# Reading a nanobody's interface with a bacterial acylphosphatase

Target, acylphosphatase from Eubacteriales (possibly one domain of it): MHMPNDIVRYYISFKGRVQGVGFRWRAQTIAHDLGLTGWVRNEYDGSVVMELQGPIVKIYQLIDTLEGDRWIRIEEKYMREIPVEPHETQFRVTG
Starting nanobody: EVQLVESGGGLVQPGGSLRLSCAASGRTSGIHAMGWFRQAPGQEREFVALIYWSDGSTDYSDSAKGRFTISRDNAKNTVYLQMNSLKPEDTGVYFCAAGVLILTSRTYWGQGTQVTVSS

Computed backbone of the complex, before any changes:
């Protein structure tokens, strides 16, 4: 069980109309403004994957914002909690 | 503030090529990505291509893949869009965009350059 301001880290996989629609730009912009850290990349199978770290309430805010985007269509989402990276300070596009 | 100046638009026949340029000036230290969007009359502005500062990776729309190439010149804060095999449906105003991450995120837009593909 997590409290709303608990710092957590998730691995997240997004499938659907997620590449070629500015997904990584949007994710980086939202993460920056919410103070979240991690990374995002395109995968060869057409999916987008990320590791996303910060207050759990802000993580869900980012996901909700992406799901509401006009051009992005998330059809499947897989999330798995992973260990926190305590010295991470940025959200980066890595591929 | 960041200013963006596009150039390279024009009239070209189908199958032709154009090279667009966008030079960024001003407070450019926080740029994290630059790219191109386009707008045809009566249509929404659509994504064409982006290049990211962190690793040089690129992102292309389906309509641009295989025909357009985005590149950057770090020394000049300039990005280029090489457009090959142009089609009439590529006609529109092409806008340069720059994403800046300092205190808050901001997107800066150029004034646009017209590309017309017509026989």
């Amino acid at each position: 069980m997590h409290m709303p301001n608990d710092i957590v880290r998730y691995y997240i996989s997004f499938k659907g109309r997620v590449q070629g629609v500015g997904f990584r730009w949007r994710a980086q912009t939202i993460a920056h403004d919410l103070g979240l850290t991690g990374w995002v990349r395109n995968e060869y199978d057409g999916s987008v994957v990320m590791e996303l770290q910060g207050p759990i309430v802000k993580i869900y805010q980012l996901i909700d914002t992406l799901e509401g985007d006009r051009w992005i269509r998330i059809e499947e989402k897989y999330m798995r909690e992973i260990p926190v990276e305590p010295h991470e300070t940025q959200f980066r596009v890595t591929g | 503030e960041v200013q963006l100046v596009e150039s390279g638009g024009g009239l070209v026949q189908p199958g032709g090529s154009l090279r667009l340029s966008c030079a960024a000036s001003g407070r450019t230290s926080g740029i994290h990505a630059m790219g191109w969007f386009r707008q045809a009359p009566g249509q929404e502005r659509e994504f064409v291509a982006l290049i990211y500062w962190s690793d040089g990776s690129t992102d292309y729309s389906d309509s641009a893949k295989g025909r357009f190439t985005i590149s950057r010149d770090n020394a000049k804060n300039t990005v280029y869009l090489q457009m090959n095999s142009l089609k009439p449906e590529d006609t529109g105003v092409y806008f340069c965009a720059a994403g800046v991450l300092i205190l808050t995120s901001r997107t800066y837009w150029g004034q646009g350059t017209q590309v017309t593909v017509s026989s």

Structures and outcomes here are all computed; nobody has tested these effects in the laboratory. Residues are numbered sequentially along each chain, not by an antibody scheme. The running best is the design each mutant is compared with, and at first it is the starting nanobody.

## The site on the target

The binder faces a helix carrying the target's Phe23, Arg24, Trp25, Gln28, Thr29 and His32. Beside it lie a glycine-rich loop (Gly20 to Gly22), an edge strand running from Gln90 to Val93 and on to Thr94 and Gly95, and a loop with Arg70 and Trp71. The surface therefore offers one large aromatic ring, several positive charges and exposed backbone. In the starting model, the binder's first loop (CDR1) sits near Trp25 and Gln28, its second (CDR2) spans Arg24, Trp25 and the strand, and its third (CDR3) runs along the helix towards His32 and Asp33.

## The first two loops, over Arg24 and Trp25

Take Y52L + D55M, two swaps in CDR2. The binder's Tyr52 lies against the target's Arg24, Trp25 and Val93, and its side chain hydrogen-bonds to the backbone of Trp25. Asp55 touches Thr94 and hydrogen-bonds to the backbone of Gly95. Is it true, as a colleague thinks, that this mutant binds the target more poorly than the running best?

Yes, the colleague is probably right: predicted binding is much weaker, and the running best stays as it was. The model can't place either new side chain with confidence. Leucine and methionine are both nonpolar, so the likely cost is the two polar contacts, though the pair can't show which swap matters more.

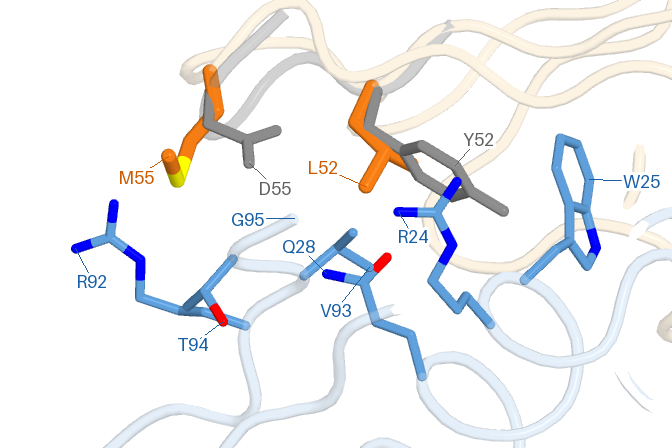
Close-up of Y52L and D55M, with the old side chains gray, the new ones orange and the target's residues, including Arg24, Trp25, Thr94 and Gly95, blue. The close-ups each come from a single predicted structure, whose polar contacts are dashed; the discussion ignores those that don't recur across predictions.

In CDR1, the binder's Ala33 rests against the target's Trp25. Should A33P be avoided?

Yes, by this prediction: binding drops a long way, and Ala33 stays. The model gives no reliable position for Pro33. Proline is bulkier than alanine, and there may be little spare room beside the tryptophan.

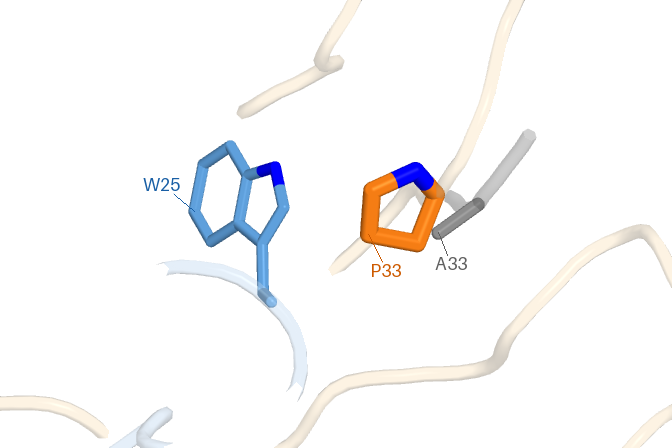
Close-up of A33P beside the target's Trp25.

Now Y52L returns with a different partner, as Y52L + D55T. The old residues make the contacts already described, to Arg24, Trp25 and Val93 from Tyr52, and to Thr94 and Gly95 from Asp55. If we make both swaps, do we lose affinity?

Yes, predicted affinity falls, though less drastically than with methionine at 55, and neither swap is kept. Again the new side chains have no dependable placement. With Leu52 common to both mutants, the smaller loss suggests that a polar residue suits position 55 better than a nonpolar one.

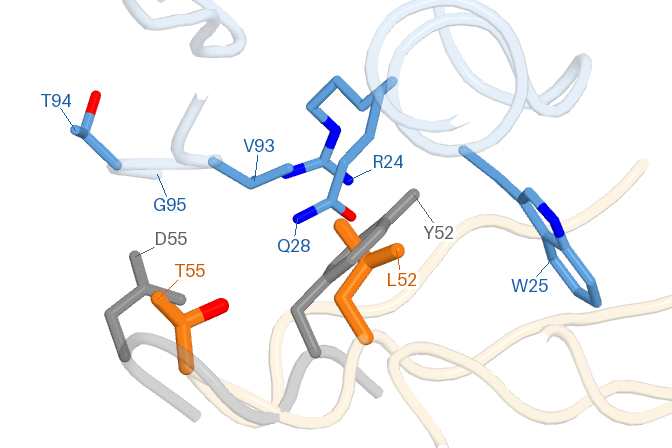
Close-up of Y52L and D55T near the target's Arg24, Trp25, Val93, Thr94 and Gly95.

## The third loop, beside the helix

The binder's Leu103, in CDR3, is only marginally in contact with the target's His32. Its neighbour Ile102 makes a backbone hydrogen bond to that histidine. Could L103G weaken the interaction with the target?

Unlikely; the model expects it to strengthen it, and L103G is carried forward. Gly103 now makes the backbone hydrogen bond to His32 in place of Ile102, while Ser105 no longer touches Thr29. Losing a bulky side chain that did little may let the backbone come closer.

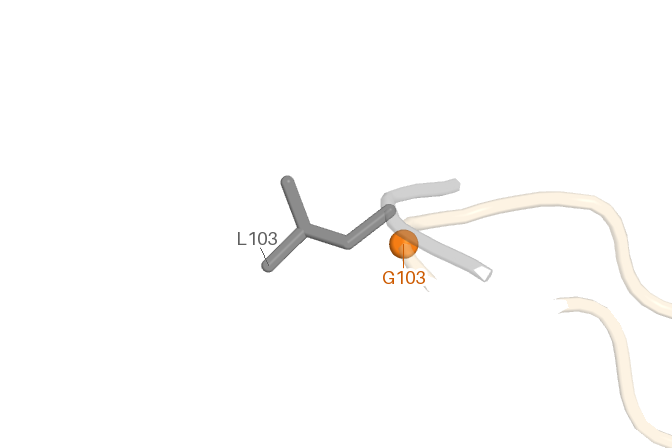
Close-up of L103G, with no target residue close enough to be drawn.

Next comes H32S + S105Y. The binder's own His32, in CDR1, touches the target's Gln28 and hydrogen-bonds to it. Ser105, in CDR3, hydrogen-bonds to the target's Asp33 through both backbone and side chain. Statement: this pair would impair recognition of the target. True?

Not true, according to the model; recognition would improve, and both swaps join the running best. Ser32 keeps the hydrogen bond to Gln28. Tyr105 lies over Gln28 and the target's His32, with a backbone hydrogen bond to the latter. The whole binder also shifts: Phe37 now meets Trp25, Phe47 reaches Trp71, and Glu46 takes over from Glu44 in pairing with Arg70. Tyrosine's larger aromatic surface may favor this pose, but the swaps came together and the credit is shared.

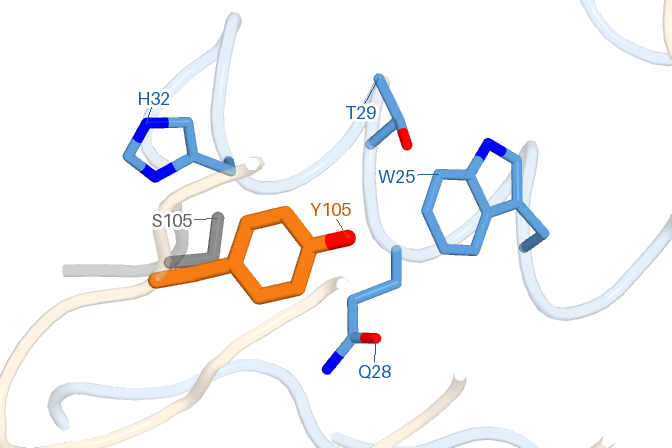
Close-up of S105Y near the target's Trp25, Gln28, Thr29 and His32, with the old binder laid onto the new pose.

## The second loop, from Gly20 to Arg24

In the shifted pose, the binder's Asp59 sits against the target's Gly20, Val21 and Gly22, and its side chain hydrogen-bonds to the backbone of both glycines. Does D59T hurt the binder's binding?

Yes, the prediction is that it hurts binding badly, so Asp59 remains. Thr59 has no trustworthy position. Threonine is still polar but carries no negative charge, which may matter with the target's Arg24 so near.

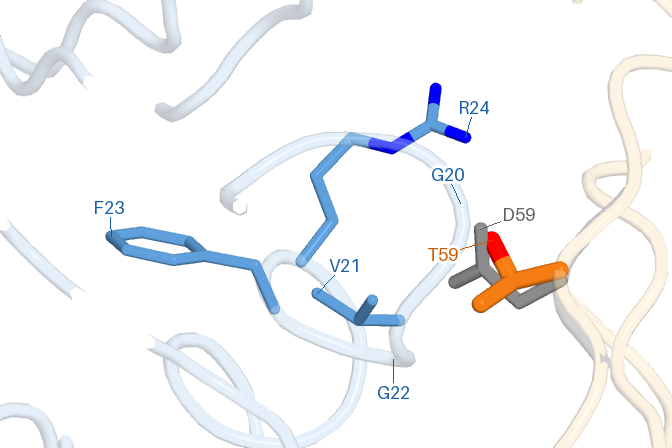
Close-up of D59T near the target's Gly20, Val21, Gly22, Phe23 and Arg24.

Y52W + L101F enlarges one side chain in each of two loops. Tyr52 now touches the target's Arg24 and Trp25 and keeps its hydrogen bond to the backbone of Trp25. Leu101, in CDR3, lies against Gln90 and Arg92 on the strand. Would a colleague be right to say that this mutant binds more poorly than the running best?

Yes, very likely: predicted binding is far weaker, and neither swap is kept. Trp52 touches only Val93, giving up Arg24, Trp25 and the hydrogen bond. Phe101 holds Gln90 and Arg92 and adds His32. Glu46 also loses its salt bridge with Arg70. Tryptophan is aromatic but larger than tyrosine and lacks its hydroxyl, so position 52 is a plausible source of the loss, though the pair doesn't prove it.

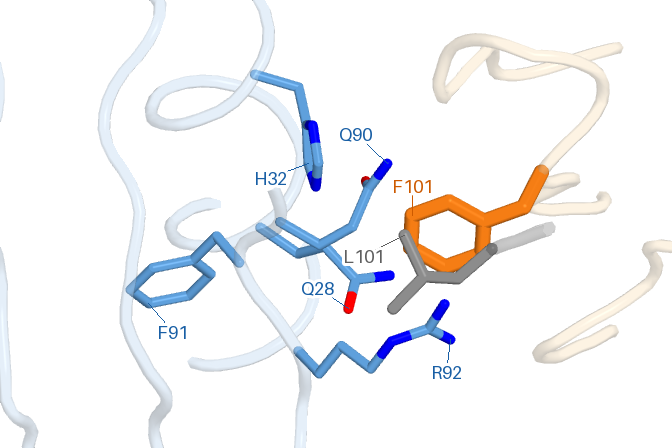
Close-up of L101F near the target's Gln28, His32, Gln90, Phe91 and Arg92.

D59F + G99I revisits Asp59, with its hold on the glycine loop, and adds Gly99 in CDR3, which only grazes the target's Trp25. Should this pair be avoided?

Yes, the model says; binding drops heavily, and the running best is unchanged. Neither new residue is placed with any certainty. Phenylalanine removes the charge at 59 and isoleucine adds bulk at 99, and either could be at fault.

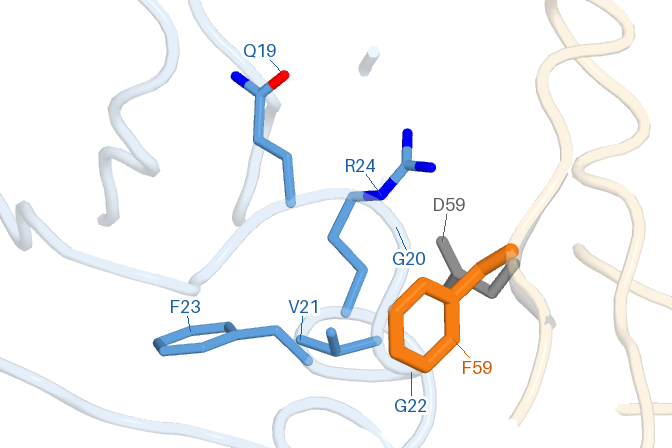
Close-up of D59F near the target's Gln19, Gly20, Val21, Gly22, Phe23 and Arg24.

## Between the helix and the glycine loop

Y105Q tests the tyrosine on its own. Tyr105 lies over the target's Gln28 and His32 and makes a backbone hydrogen bond to His32. If we make this swap, do we lose affinity?

Yes, predicted affinity falls steeply, and Tyr105 stays. Gln105 finds no lasting contact, and the binder shifts. Ser54 and Asp55 gain hydrogen bonds to the backbone of Val93 and Gly95, but the salt bridges from Asp55 to Arg24 and from Glu46 to Arg70 are gone. Glutamine is polar but not aromatic, so it probably can't replace the ring's broad contact.

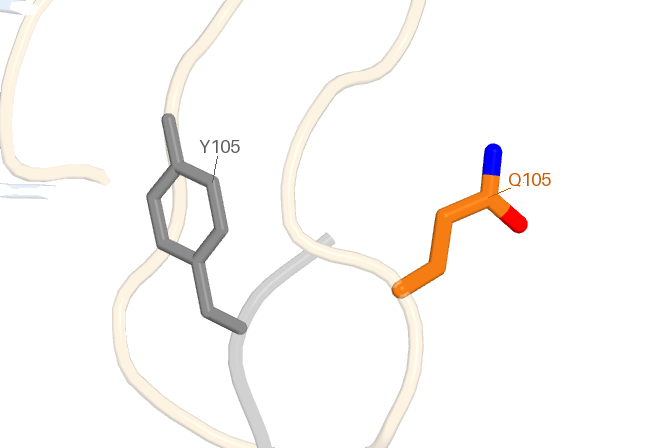
Close-up of Y105Q, with the old binder laid onto the new pose and no target residue close enough to be drawn.

Back at Asp59, which hydrogen-bonds to the backbone of the target's Gly20 and Gly22, D59L is a single swap. Could it weaken the interaction with the target?

Yes, it likely weakens it greatly, and it is not adopted. Leu59 has no well-defined place in the model. Leucine is close to aspartate in size but has neither charge nor polarity, which again points to the acid's chemistry.

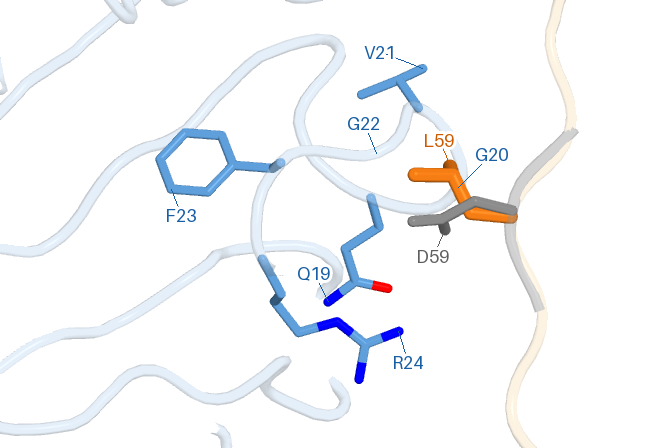
Close-up of D59L near the target's Gln19, Gly20, Val21, Gly22, Phe23 and Arg24.

The binder's Leu50, at the start of CDR2, rests on the target's Trp25. L50V trims it slightly. Statement: this swap would impair recognition of the target. True?

True, as far as the model can tell; recognition would be severely impaired, and Leu50 is retained. Val50 still touches Trp25, yet the pose shifts, and the contacts from Ser32 to Gln28, Glu46 to Arg70 and Phe47 to Trp71 disappear. The smaller side chain may fill the space beside the tryptophan less well.

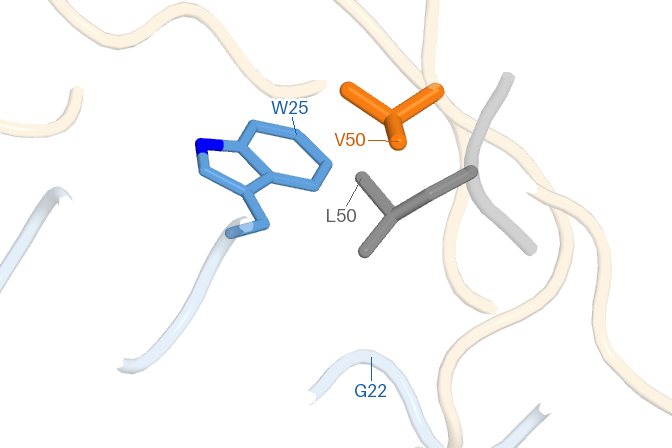
Close-up of L50V near the target's Gly22 and Trp25.

S57G + D59G strips two neighbouring side chains from CDR2. Ser57 hydrogen-bonds to the target's Arg24, and Asp59 holds the glycine loop. Does this pair hurt the binder's binding?

Yes, it is predicted to hurt binding very much, and both original residues stay. The model is unsure where either glycine lies. Glycine has no side chain to supply those polar contacts, but the two losses can't be separated.

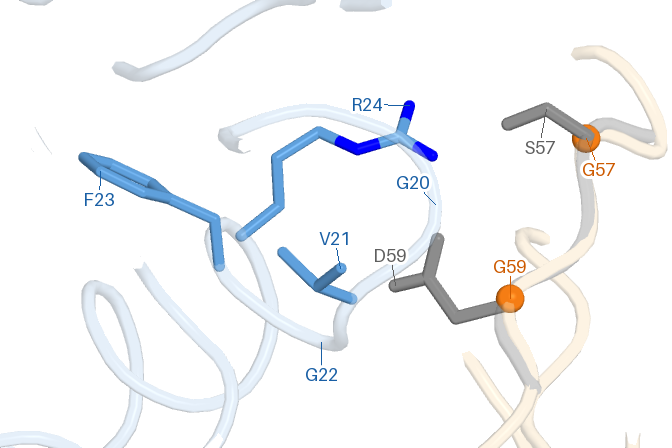
Close-up of S57G and D59G near the target's Gly20, Val21, Gly22, Phe23 and Arg24.

## The third loop, from the helix to the strand

S32N + Y105S changes both residues that face the target's Gln28. Ser32 hydrogen-bonds to it, while Tyr105 covers it along with His32. Suppose a colleague expects this mutant to bind more poorly than the running best. Is that right?

Yes, it probably is: modelled binding is weaker, and the running best stands. Asn32 keeps the hydrogen bond to Gln28. Ser105 returns to Asp33, and the binder moves, with Glu44 replacing Glu46 at Arg70 and Ala33 leaving Trp25. Serine is too small to offer tyrosine's aromatic surface, a likely reason, although Asn32 may contribute.

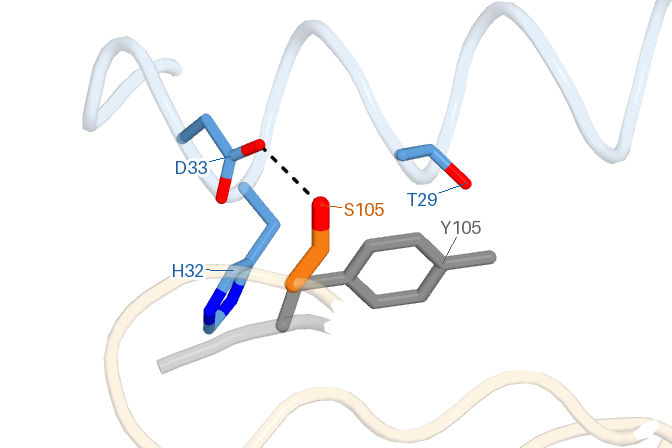
Close-up of Y105S near the target's Thr29, His32 and Asp33, with the old binder laid onto the new pose.

Y105T asks about the same tyrosine, still over Gln28 and His32, with nothing else altered. Should it be avoided?

Yes, on this prediction; binding drops sharply, and Tyr105 is kept. Thr105 touches Thr29 and hydrogen-bonds to Asp33 through both backbone and side chain. The pose shifts, and Asp55 loses its salt bridge with Arg24. New polar contacts evidently don't make up for the tyrosine, perhaps because threonine is small and not aromatic.

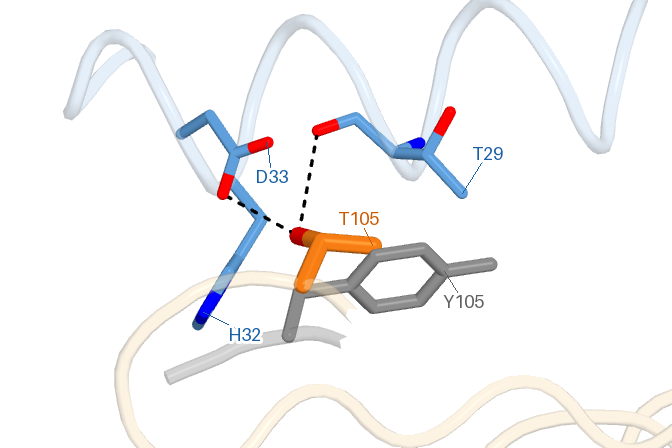
Close-up of Y105T near the target's Thr29, His32 and Asp33, with the old binder laid onto the new pose.

The binder's Leu101 lies against the target's Gln90 and Arg92. If we make L101P, do we lose affinity?

Yes, affinity is expected to fall, and Leu101 stays. Pro101 leaves the strand for Gln28 and His32 on the helix, and Tyr105 loses its backbone hydrogen bond to His32. Proline is less flexible than leucine, which may disturb the loop around it.

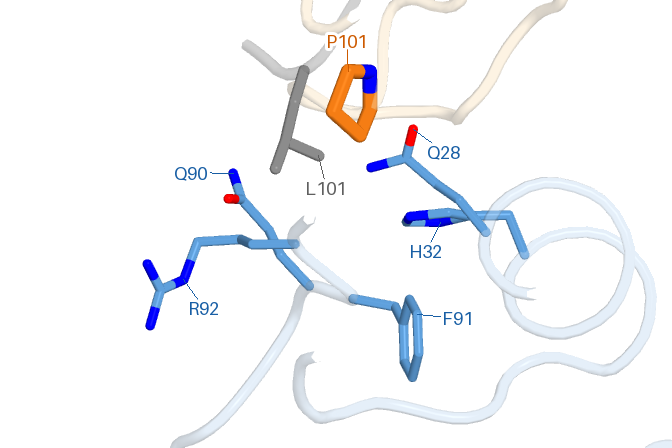
Close-up of L101P near the target's Gln28, His32, Gln90, Phe91 and Arg92.

## The center and its edges

Y52Q + D59Q puts glutamine at two CDR2 positions. Tyr52 contacts Arg24 and Trp25, and Asp59 hydrogen-bonds to the backbone of Gly20 and Gly22. Could the pair weaken the interaction with the target?

Yes, it likely weakens it a great deal, and neither swap is taken up. Both glutamines lack a confident placement. Glutamine is polar, but it has neither tyrosine's ring nor aspartate's charge. How the loss divides between them is unknown.

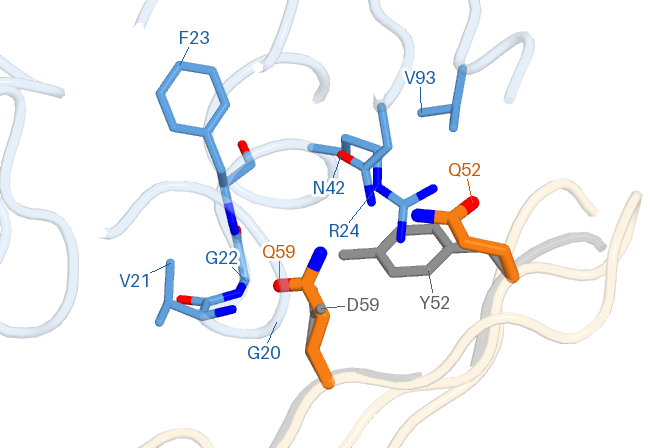
Close-up of Y52Q and D59Q near the target's Gly20, Val21, Gly22, Phe23, Arg24, Asn42 and Val93.

S54A + G99T alters two residues with only slight contacts: Ser54 near the target's Val93, Thr94 and Gly95, and Gly99 near Trp25. Statement: this pair would impair recognition of the target. True?

True, the model suggests; recognition would be much impaired, and the running best is unchanged. Neither new side chain is positioned reliably, and such faint contacts don't explain so large a drop. Added size at Gly99 is one possibility.

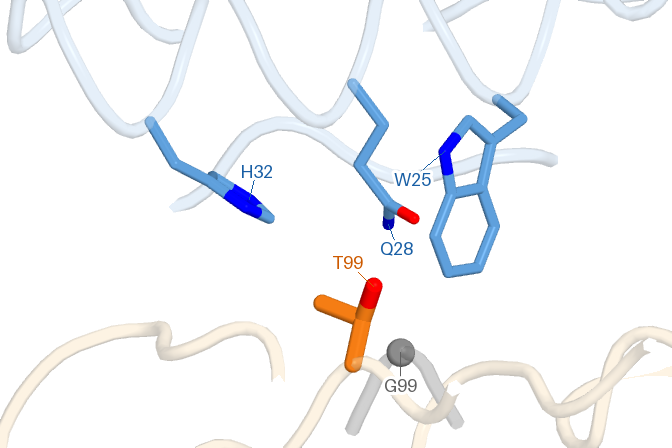
Close-up of G99T near the target's Trp25, Gln28 and His32.

S29F + T107Q joins a CDR1 residue with no steady contact to a CDR3 residue, Thr107, that touches the target's Trp25. Does this pair hurt the binder's binding?

No, the prediction is that it helps, and both swaps are carried forward. Gln107 still touches Trp25 and adds a hydrogen bond to Thr29, which its longer polar side chain may make possible. Phe29 makes no steady contact, so its share, if any, is unclear.

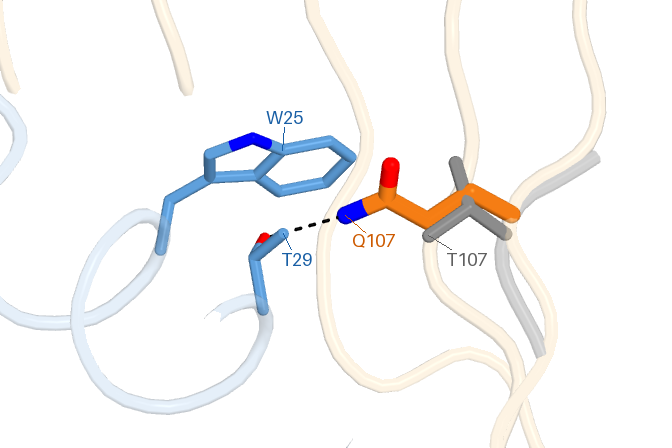
Close-up of T107Q near the target's Trp25 and Thr29.

## The overall best design

The overall best is this S29F + T107Q mutant, which also carries L103G, H32S and S105Y. It is predicted to bind far better than the starting nanobody, and the model is confident of its interface.

Final nanobody: EVQLVESGGGLVQPGGSLRLSCAASGRTFGISAMGWFRQAPGQEREFVALIYWSDGSTDYSDSAKGRFTISRDNAKNTVYLQMNSLKPEDTGVYFCAAGVLIGTYRQYWGQGTQVTVSS

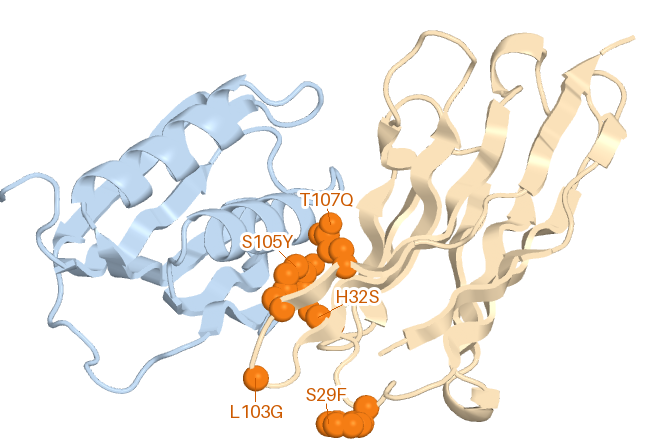
The whole final complex, with the target pale blue, the binder pale orange and the side chains that differ from the start shown as orange spheres.

## What this target wants from a binder

The predictions favor a well-fitted nonpolar patch around the target's Trp25, ringed by acids that meet its arginines. Leu50 and Ala33 belong to that patch: even valine at 50 is costly, and proline at 33 is worse than alanine.

Position 59 wants an acid. Threonine and leucine fail there singly, and phenylalanine, glycine and glutamine fail in pairs; in the final model, Asp59 also forms a salt bridge with Arg24. Asp55 pairs with Arg24 too, and there threonine seems less harmful than methionine. Glu46 with Arg70 and Asp62 with Arg17 follow the same logic, though neither acid was varied. Lys65, a like charge close to Arg17, is a possible weak spot, also untested.

Position 105 wants tyrosine, over Gln28 and His32. Glutamine and threonine each fail alone, and serine fails alongside S32N. Tyrosine also looks best at 52, but leucine, tryptophan and glutamine were tried there only in pairs.

In the rest of CDR3, glycine is favored over leucine at 103, and leucine over proline at 101. Glutamine at 107 looks promising, with its credit shared with Phe29. Gly99 is best left alone for now, since both pairs that enlarged it did badly, though neither isolates it. Above all, the predictions advise against giving up charge at 59 or the aromatic ring at 105, even when the replacement is polar.